Side-chain replacements in an antibody Fv against an ArsR family regulator

The starting design is an antibody Fv modelled with its binding loops against helices and loops of an ArsR family transcriptional regulator from a Burkholderiaceae bacterium. All structures and binding effects here come from calculation, not experiment.

Target sequence: MKLQCKHIPTRPILEFIGSFNGEWCFTFHNHERSVFNVIGDIPWNLALAKMRSLIRRGLVSGCGCGCRGDFVLTEKGKAYLNEAQ

Starting design: VH: EVQLQESGPSLVKPSQTLSLTCSVTGDSISLYYWSWIRKFPGNKLEYMGYINFLGLTIYHPSLKSRISITRDTSKNQYYLQLNSVTTEDTATYYCASRLPFVWGAGTTVTVSS VL: DIVLTQSPATLSVTPGDSVSLSCRASQSGGTSLHWYQQKSHESPRLLIKYASRSASGIPSRFSGSGSGTDFTLSINSVETEDFGMYFCQQKNGGEYTFGGGTKLEIK

Predicted structure:
Amino acid sequence: MKLQCKHIPTRPILEFIGSFNGEWCFTFHNHERSVFNVIGDIPWNLALAKMRSLIRRGLVSGCGCGCRGDFVLTEKGKAYLNEAQ
Amino acid sequence: EVQLQESGPSLVKPSQTLSLTCSVTGDSISLYYWSWIRKFPGNKLEYMGYINFLGLTIYHPSLKSRISITRDTSKNQYYLQLNSVTTEDTATYYCASRLPFVWGAGTTVTVSS
Amino acid sequence: DIVLTQSPATLSVTPGDSVSLSCRASQSGGTSLHWYQQKSHESPRLLIKYASRSASGIPSRFSGSGSGTDFTLSINSVETEDFGMYFCQQKNGGEYTFGGGTKLEIK
């Protein structure tokens, strides 16, 4: 089966980003705030596609350009994490 | 809080297959990735591999011909199989979370005639 | 292959002493370096994540520093419960590497 970005779970990524209290998170490897610390070694293109989806949904603010990301939670992203507690 | 518990036989004969189960509570194995690690006599640790949220696996190169990590998401369990074991595979086997590792209790497996 | 070299292999101290444990990586992995404690007959426990951040519930006497290839775990005023093994662990790309460990023992 071909891996698609929709198969990547949303909540773990948002919890990870939120744990840094507004410090920027990234798509590049070997950094404590890299989203790869949560989702493992998946193709870079899919990780980026997932982050673009989170940005489109208004859950994450940042750049989907493929450079760094610079991701932080929006207020909507924080509200998402408070659901179904 | 995520908790991991290994189960399986404590004694396996050479040339047989070592099979272990990791039971996970407090989190779903349909999320993240989930690891197997072993500690040899003499306190040497070896990362064996993981299975991720899609069922895709990564293995240590030295084990790649003999290792299989699988899962059953309905039971929230994942499994280790190590084929054709020798006495060099005697170790304490841990299941662990994604990084940074939360470790299971560990299970000691002796490979002996 | 990446190698993590921990030194010293054994460190004998009296409770109340302050100590530093070294971990040197053969290749830089940024701050993707973690410290675990393993006491006799227990599984490893996370102490310090990403070189310098304390894990939840870890006493403040434990601290970590370093980046790149040179990392240090510091223990201010060692307590009797602190004796045991200490391991560093690096992720660099897809490679997961453990150090050989430092044994902290009572003098």

Antibody residues carry the prefix HC (heavy chain) or LC (light chain), and residues without a prefix belong to the target. Numbering is sequential along each chain and follows no antibody scheme.

In CDR-H1, HC Leu31 rests on Pro9 and Pro12, HC Tyr32 touches Pro12 and Val38 and hydrogen bonds to Glu15, and HC Tyr33 covers Gly40. In CDR-H2, HC Phe53 and HC Leu54 lie against the target's N-terminal segment, while HC Tyr50 hydrogen bonds to Asp41. The light chain meets Asn30, Glu32, Asn37 and Asp41. Each mutant is compared with its parent, the best design up to that point.

The first mutant, LC Y50N, replaces a CDR-L2 tyrosine that lies against Glu32 and Asn37. Predicted binding is greatly reduced. The model finds no reliable placement for the mutant, perhaps because a short amide cannot cover the surface that the aromatic ring does.

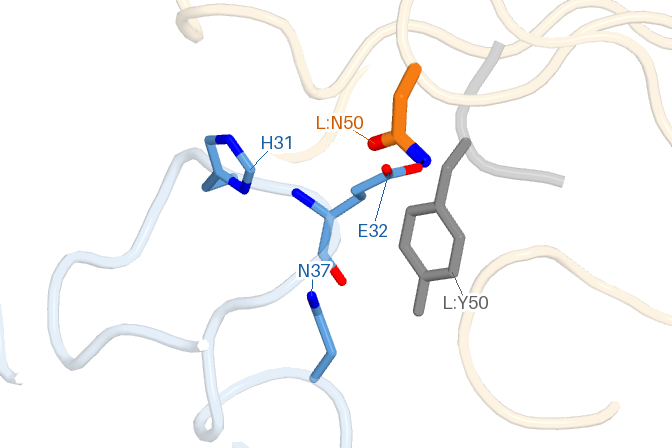
LC Y50N is shown with the old side chain in gray, the new one in orange, and target His31, Glu32 and Asn37 in blue. The close-ups each come from a single predicted structure, whose polar contacts are dashed; the text follows the consensus of the predictions, so the two can differ.

In CDR-H3, HC R98W exchanges an arginine that only grazes Asn37 and Val38 for tryptophan. The mutant is predicted to bind more weakly. Its pose is uncertain, but a rigid double ring may fit poorly where a flexible chain is accommodated.

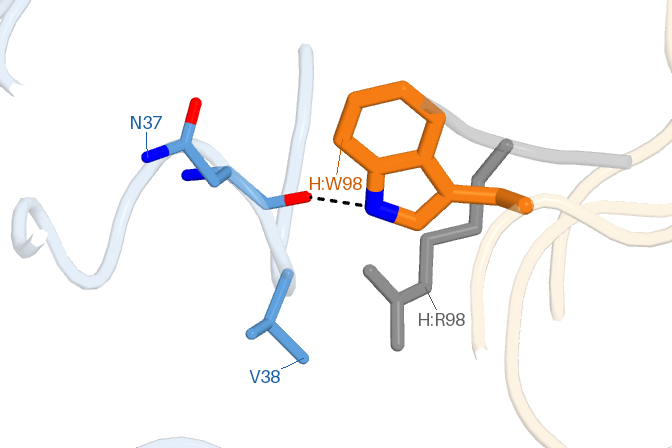
HC R98W is shown beside target Asn37 and Val38.

LC R53N alters the CDR-L2 arginine that forms a salt bridge with Glu32. This mutant is inferior by the score. No dependable pose emerges, and a plausible cause is that asparagine has neither the reach nor the charge to pair with the glutamate.

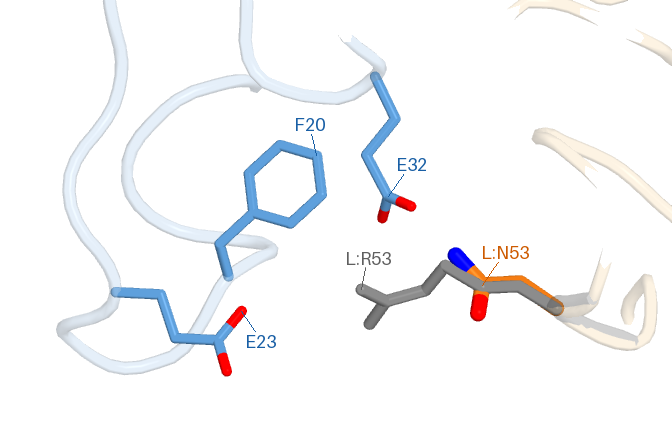
LC R53N is laid onto the parent's pose near target Phe20, Glu23 and Glu32.

LC K91S puts serine in place of the CDR-L3 lysine that pairs with Asp41. By the model, this mutant is much less likely to bind. It cannot be placed with confidence, which suggests that the salt bridge helps to hold the starting arrangement together.

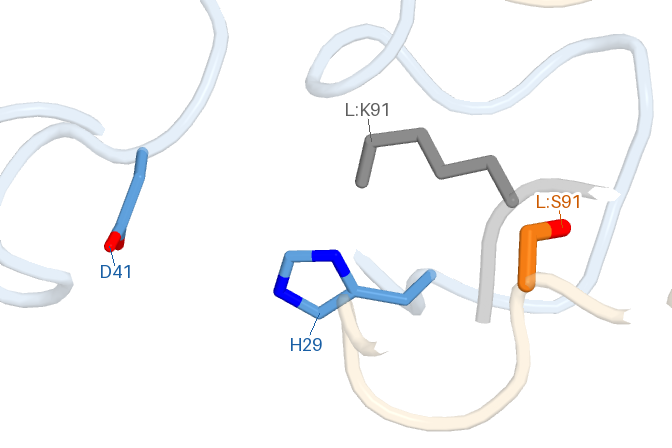
LC K91S is shown with target His29 and Asp41.

The next mutant combines LC G29H, at a CDR-L1 glycine that brushes Asn30, with LC R53F, at the arginine paired with Glu32. Together they are predicted to diminish binding sharply. The pose is unresolved. Losing the salt bridge probably contributes, as with LC R53N, but the two replacements cannot be weighed separately.

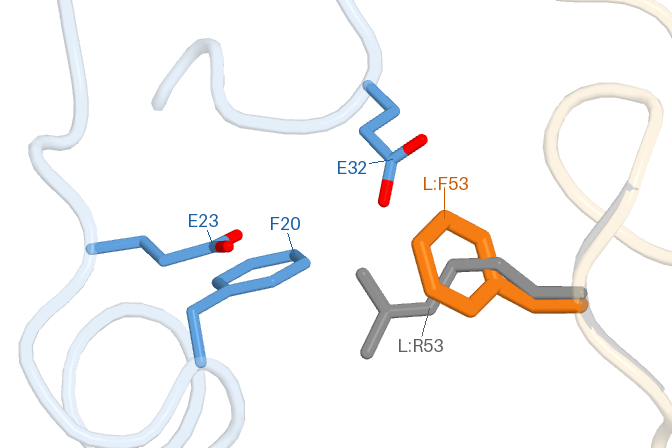
LC R53F is overlaid on the parent's pose beside target Phe20, Glu23 and Glu32.

HC L31F swaps the leucine resting on Pro9 and Pro12 for phenylalanine. Predicted binding is reduced. The ring touches the same two prolines, and aromatic rings often stack well on proline, so the contacts do not explain the result.

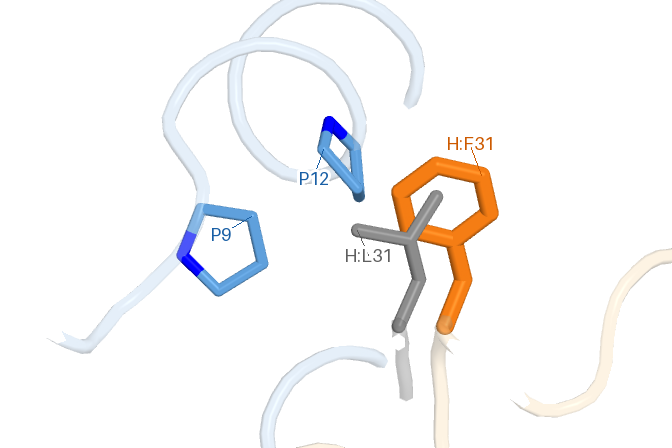
HC L31F is shown against target Pro9 and Pro12.

LC G29A adds a methyl group to the glycine at the edge of Asn30. The mutant is predicted to bind more weakly, and its placement is unreliable. No contact accounts for this, although a change in the loop's preferred shape is possible.

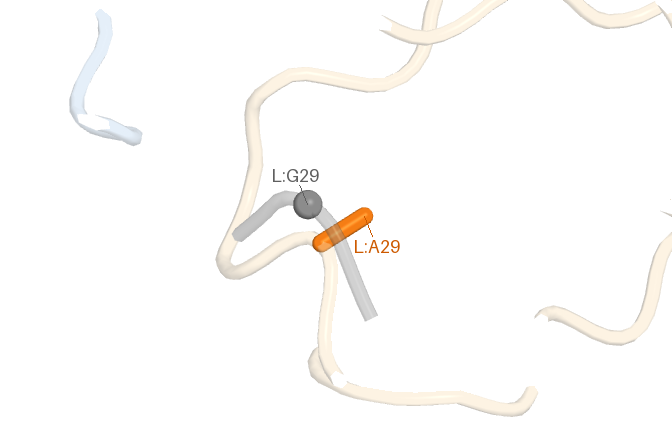
LC G29A is shown with no target residue near enough to be drawn.

HC Y33H substitutes histidine for the tyrosine covering Gly40. The model rates this mutant less likely to bind and settles on no firm pose. Glycine leaves its backbone open to a broad, flat partner, and the smaller, more polar histidine ring may cover it less well.

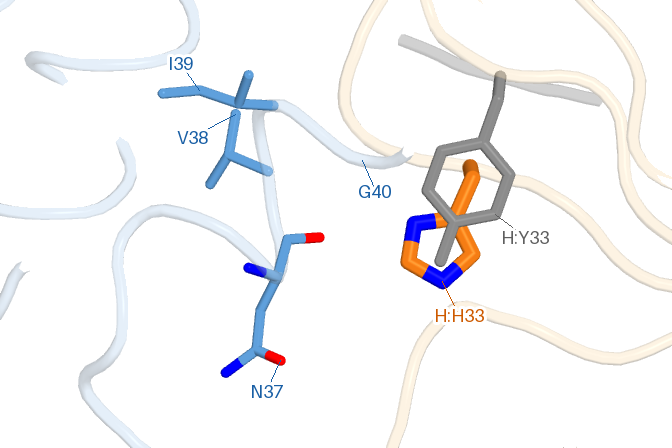
HC Y33H is shown along target Asn37, Val38, Ile39 and Gly40.

HC L54F and LC G29D are made together. The leucine contacts Leu3 and His7, while the glycine just reaches Asn30. Predicted binding is improved, and this mutant becomes the parent. HC Phe54 spreads over Met1, Lys2, Leu3 and His7, whereas LC Asp29 still only skims Asn30. Elsewhere, HC Tyr50 and HC Ile58 gain packing against Asp41. Broader coverage of the target's N-terminus is an attractive explanation, but neither replacement is tested alone.

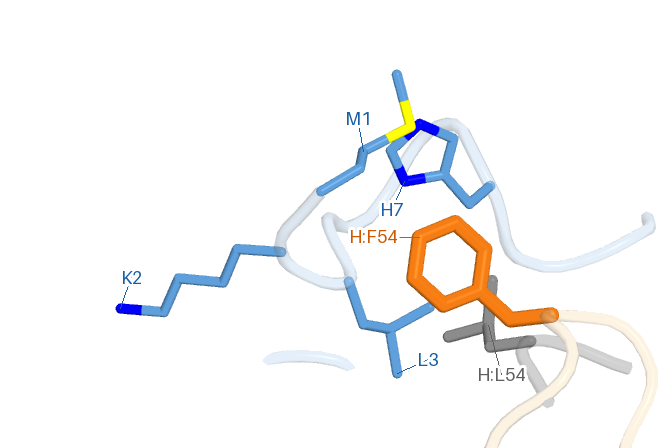
HC L54F is shown with target Met1, Lys2, Leu3 and His7.

Another pair joins HC N52M, at a CDR-H2 asparagine in faint contact with Ile42, to LC K91N, at the lysine bridging to Asp41. The mutant is far inferior by the score and has no trustworthy pose. The resemblance to LC K91S points to the lost charge, though the methionine may share responsibility.

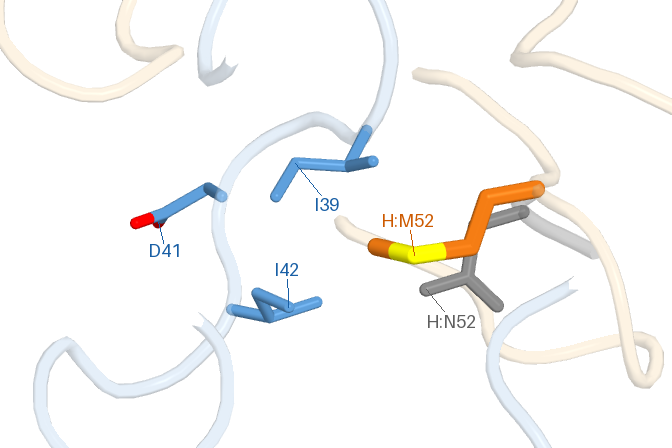
HC N52M is shown near target Ile39, Asp41 and Ile42.

HC Y33W replaces the tyrosine over Gly40 with tryptophan. The mutant is predicted to bind more tightly and is carried forward as the parent. The indole spans Asn37, Val38, Ile39 and Gly40. In exchange, HC Phe53 leaves Ile39, and hydrogen bonds are lost from HC Tyr50 to the Asp41 backbone and from LC Tyr96 to Asp41. Histidine, tyrosine and tryptophan rank in order of size here, suggesting that this patch rewards a broad aromatic face.

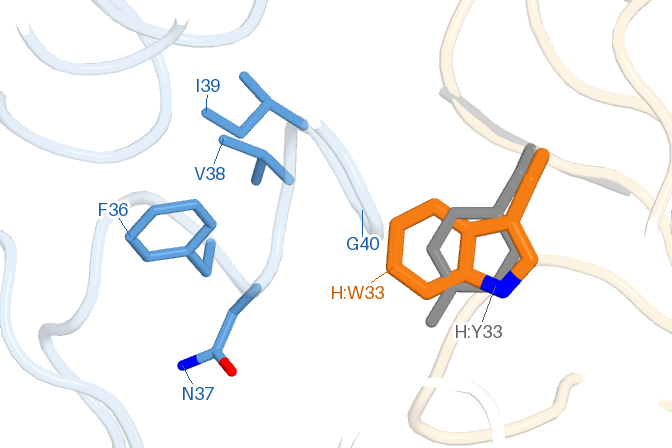
HC Y33W is shown along the target stretch from Phe36 to Gly40.

In CDR-H3, HC L99Y changes a leucine that lightly touches Asn37. The replacement is predicted to diminish binding. Tyrosine makes only the same marginal contact, and HC Tyr50 loses its packing against Asp41. The added bulk seems to gain nothing locally while disturbing the fit elsewhere.

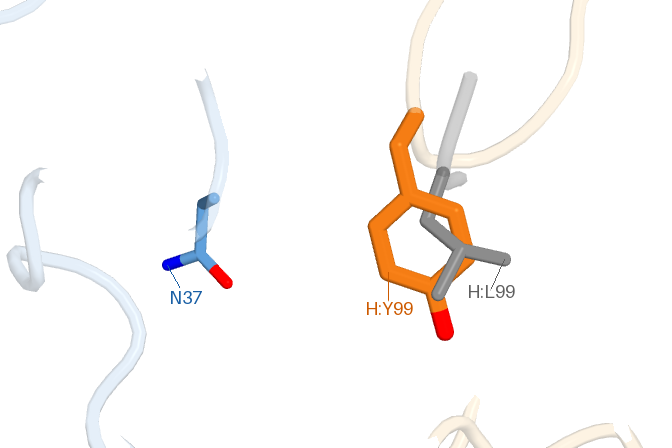
HC L99Y is shown next to target Asn37.

HC L56R and LC Y96S together replace a CDR-H2 leucine lying on Leu3 and a CDR-L3 tyrosine that grazes Asp41. Predicted binding is strongly reduced. Neither new side chain holds a consistent contact, and the Fv shifts. HC Trp33 and HC Asn52 gain hydrogen bonds to Asp41, but HC Leu31 leaves both prolines and HC Tyr32 leaves Val38. The lost nonpolar packing may outweigh the gains, though the effect cannot be assigned to either replacement.

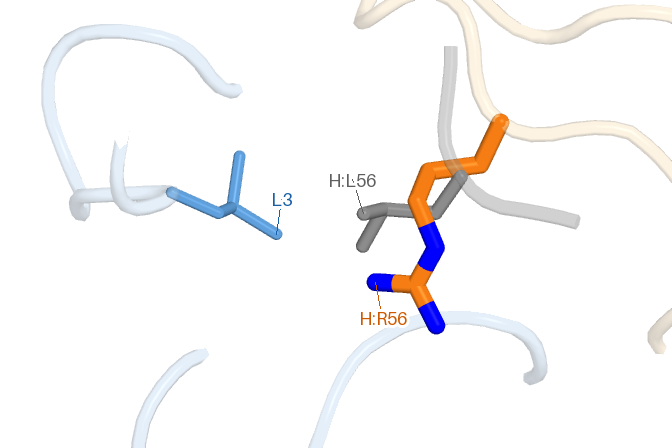
HC L56R is shown beside target Leu3.

HC P100K introduces lysine at a CDR-H3 proline that has no persistent contact with the target. The replacement is predicted to boost binding, making this mutant the new parent. The lysine forms a salt bridge with Glu15, and the pose moves. HC Tyr32 packs against Glu15 and hydrogen bonds to it but leaves Val38, HC Trp33 trades Asn37 for Pro12, and HC Leu31 lets go of Pro12. The new charge pair is the likely benefit, although removing proline may also free the loop.

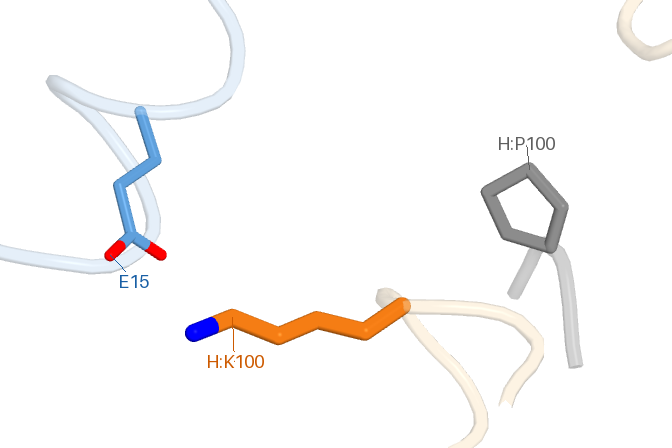
HC P100K is shown with target Glu15, with the previous binder laid onto the new pose.

HC W33Y restores tyrosine where tryptophan now contacts Pro12, Val38, Ile39 and Asp41 and hydrogen bonds to the last of these. The mutant is predicted to bind much more weakly. Tyrosine keeps the Asp41 contacts and hydrogen bonds to the Val38 backbone, but no longer packs against the three nonpolar residues. HC Phe53 also loses Leu3, and HC Arg98 loses its bond to the Val38 backbone. Hydrogen bonding apparently cannot make up for the indole's surface.

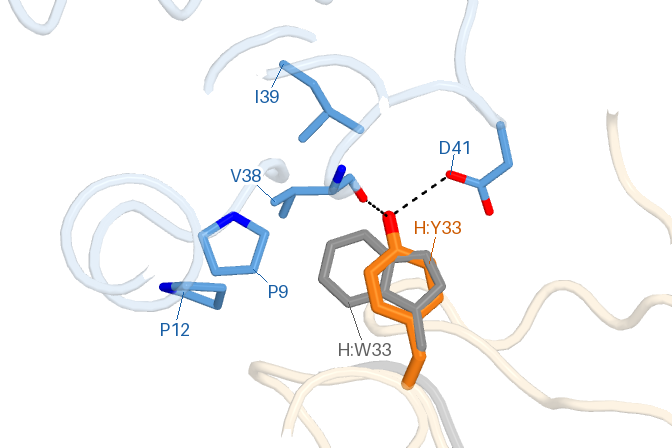
HC W33Y is shown among target Pro9, Pro12, Val38, Ile39 and Asp41.

HC Y50K and LC Y50H change two tyrosines at once. The first packs against Asp41 and hydrogen bonds to it, and the second touches Phe16, Phe20, Glu32 and Asn37. This mutant is far less likely to bind, by the model. The lysine scarcely reaches Asp41 despite its opposite charge, and the histidine retains only Phe20 and Glu32. HC Leu31 also loses Pro9, and HC Leu99 loses Val38. Both tyrosine rings may matter, but their shares cannot be separated.

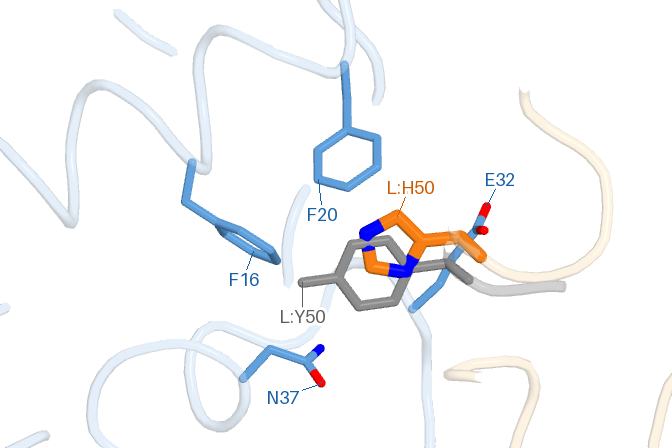
LC Y50H is shown with target Phe16, Phe20, Glu32 and Asn37.

HC F54K places lysine where phenylalanine covers Met1, Lys2, Leu3 and His7. By the score, the mutant is markedly inferior. Lysine keeps these contacts except for Lys2, while LC Tyr50 loses Phe20 and HC Arg98 loses its bond to the Val38 backbone. A flexible, charged chain probably packs less well here than a ring, and it may be repelled by Lys2.

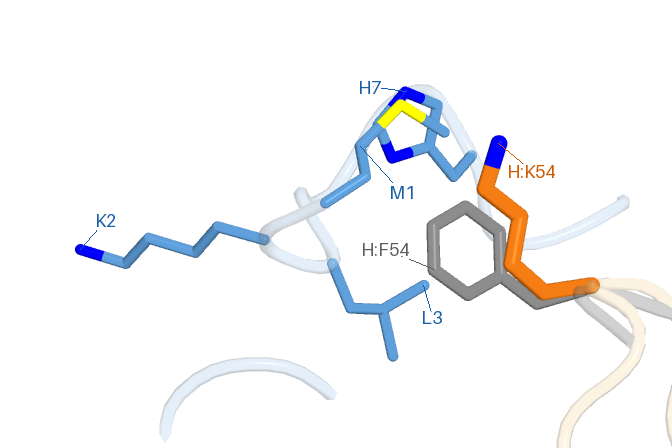
HC F54K is shown against target Met1, Lys2, Leu3 and His7.

The best design overall carries HC Y33W, HC L54F, HC P100K and LC G29D. Its predicted binding is greatly improved over the start, and its interface is modelled with confidence.

Final design: VH: EVQLQESGPSLVKPSQTLSLTCSVTGDSISLYWWSWIRKFPGNKLEYMGYINFFGLTIYHPSLKSRISITRDTSKNQYYLQLNSVTTEDTATYYCASRLKFVWGAGTTVTVSS VL: DIVLTQSPATLSVTPGDSVSLSCRASQSDGTSLHWYQQKSHESPRLLIKYASRSASGIPSRFSGSGSGTDFTLSINSVETEDFGMYFCQQKNGGEYTFGGGTKLEIK

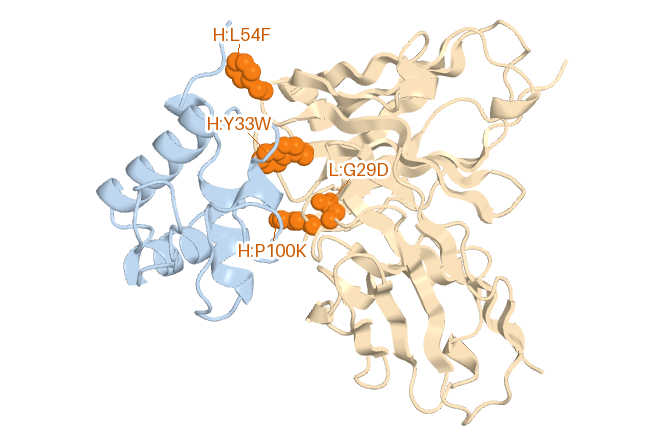
The whole final complex is shown with the target in pale blue, the binder in pale orange, and side chains that differ from the start as orange spheres.

For this target, the predictions favor broad aromatic side chains on three patches. Tryptophan at HC 33 covers Pro12, Val38 and Ile39, phenylalanines at HC 53 and HC 54 cover the N-terminal segment, and tyrosine at LC 50 meets Phe16, Phe20, Glu32 and Asn37. Around these patches, the target's acidic residues take positive or hydrogen-bonding partners. HC Lys100 pairs with Glu15, LC Arg53 pairs with Glu23 and Glu32, and HC Trp33, HC Tyr50 and HC Asn52 hydrogen bond to Asp41. Lysine is also favored at LC 91 in the earlier designs, although its salt bridge is not among the final contacts.

The predictions argue against shrinking the tested aromatic residues, exchanging them for lysine, or neutralizing LC Arg53 and LC Lys91. They also disfavor the aromatic replacements tried at HC 31, HC 98 and HC 99. A larger ring appears to help only where it reaches additional target surface.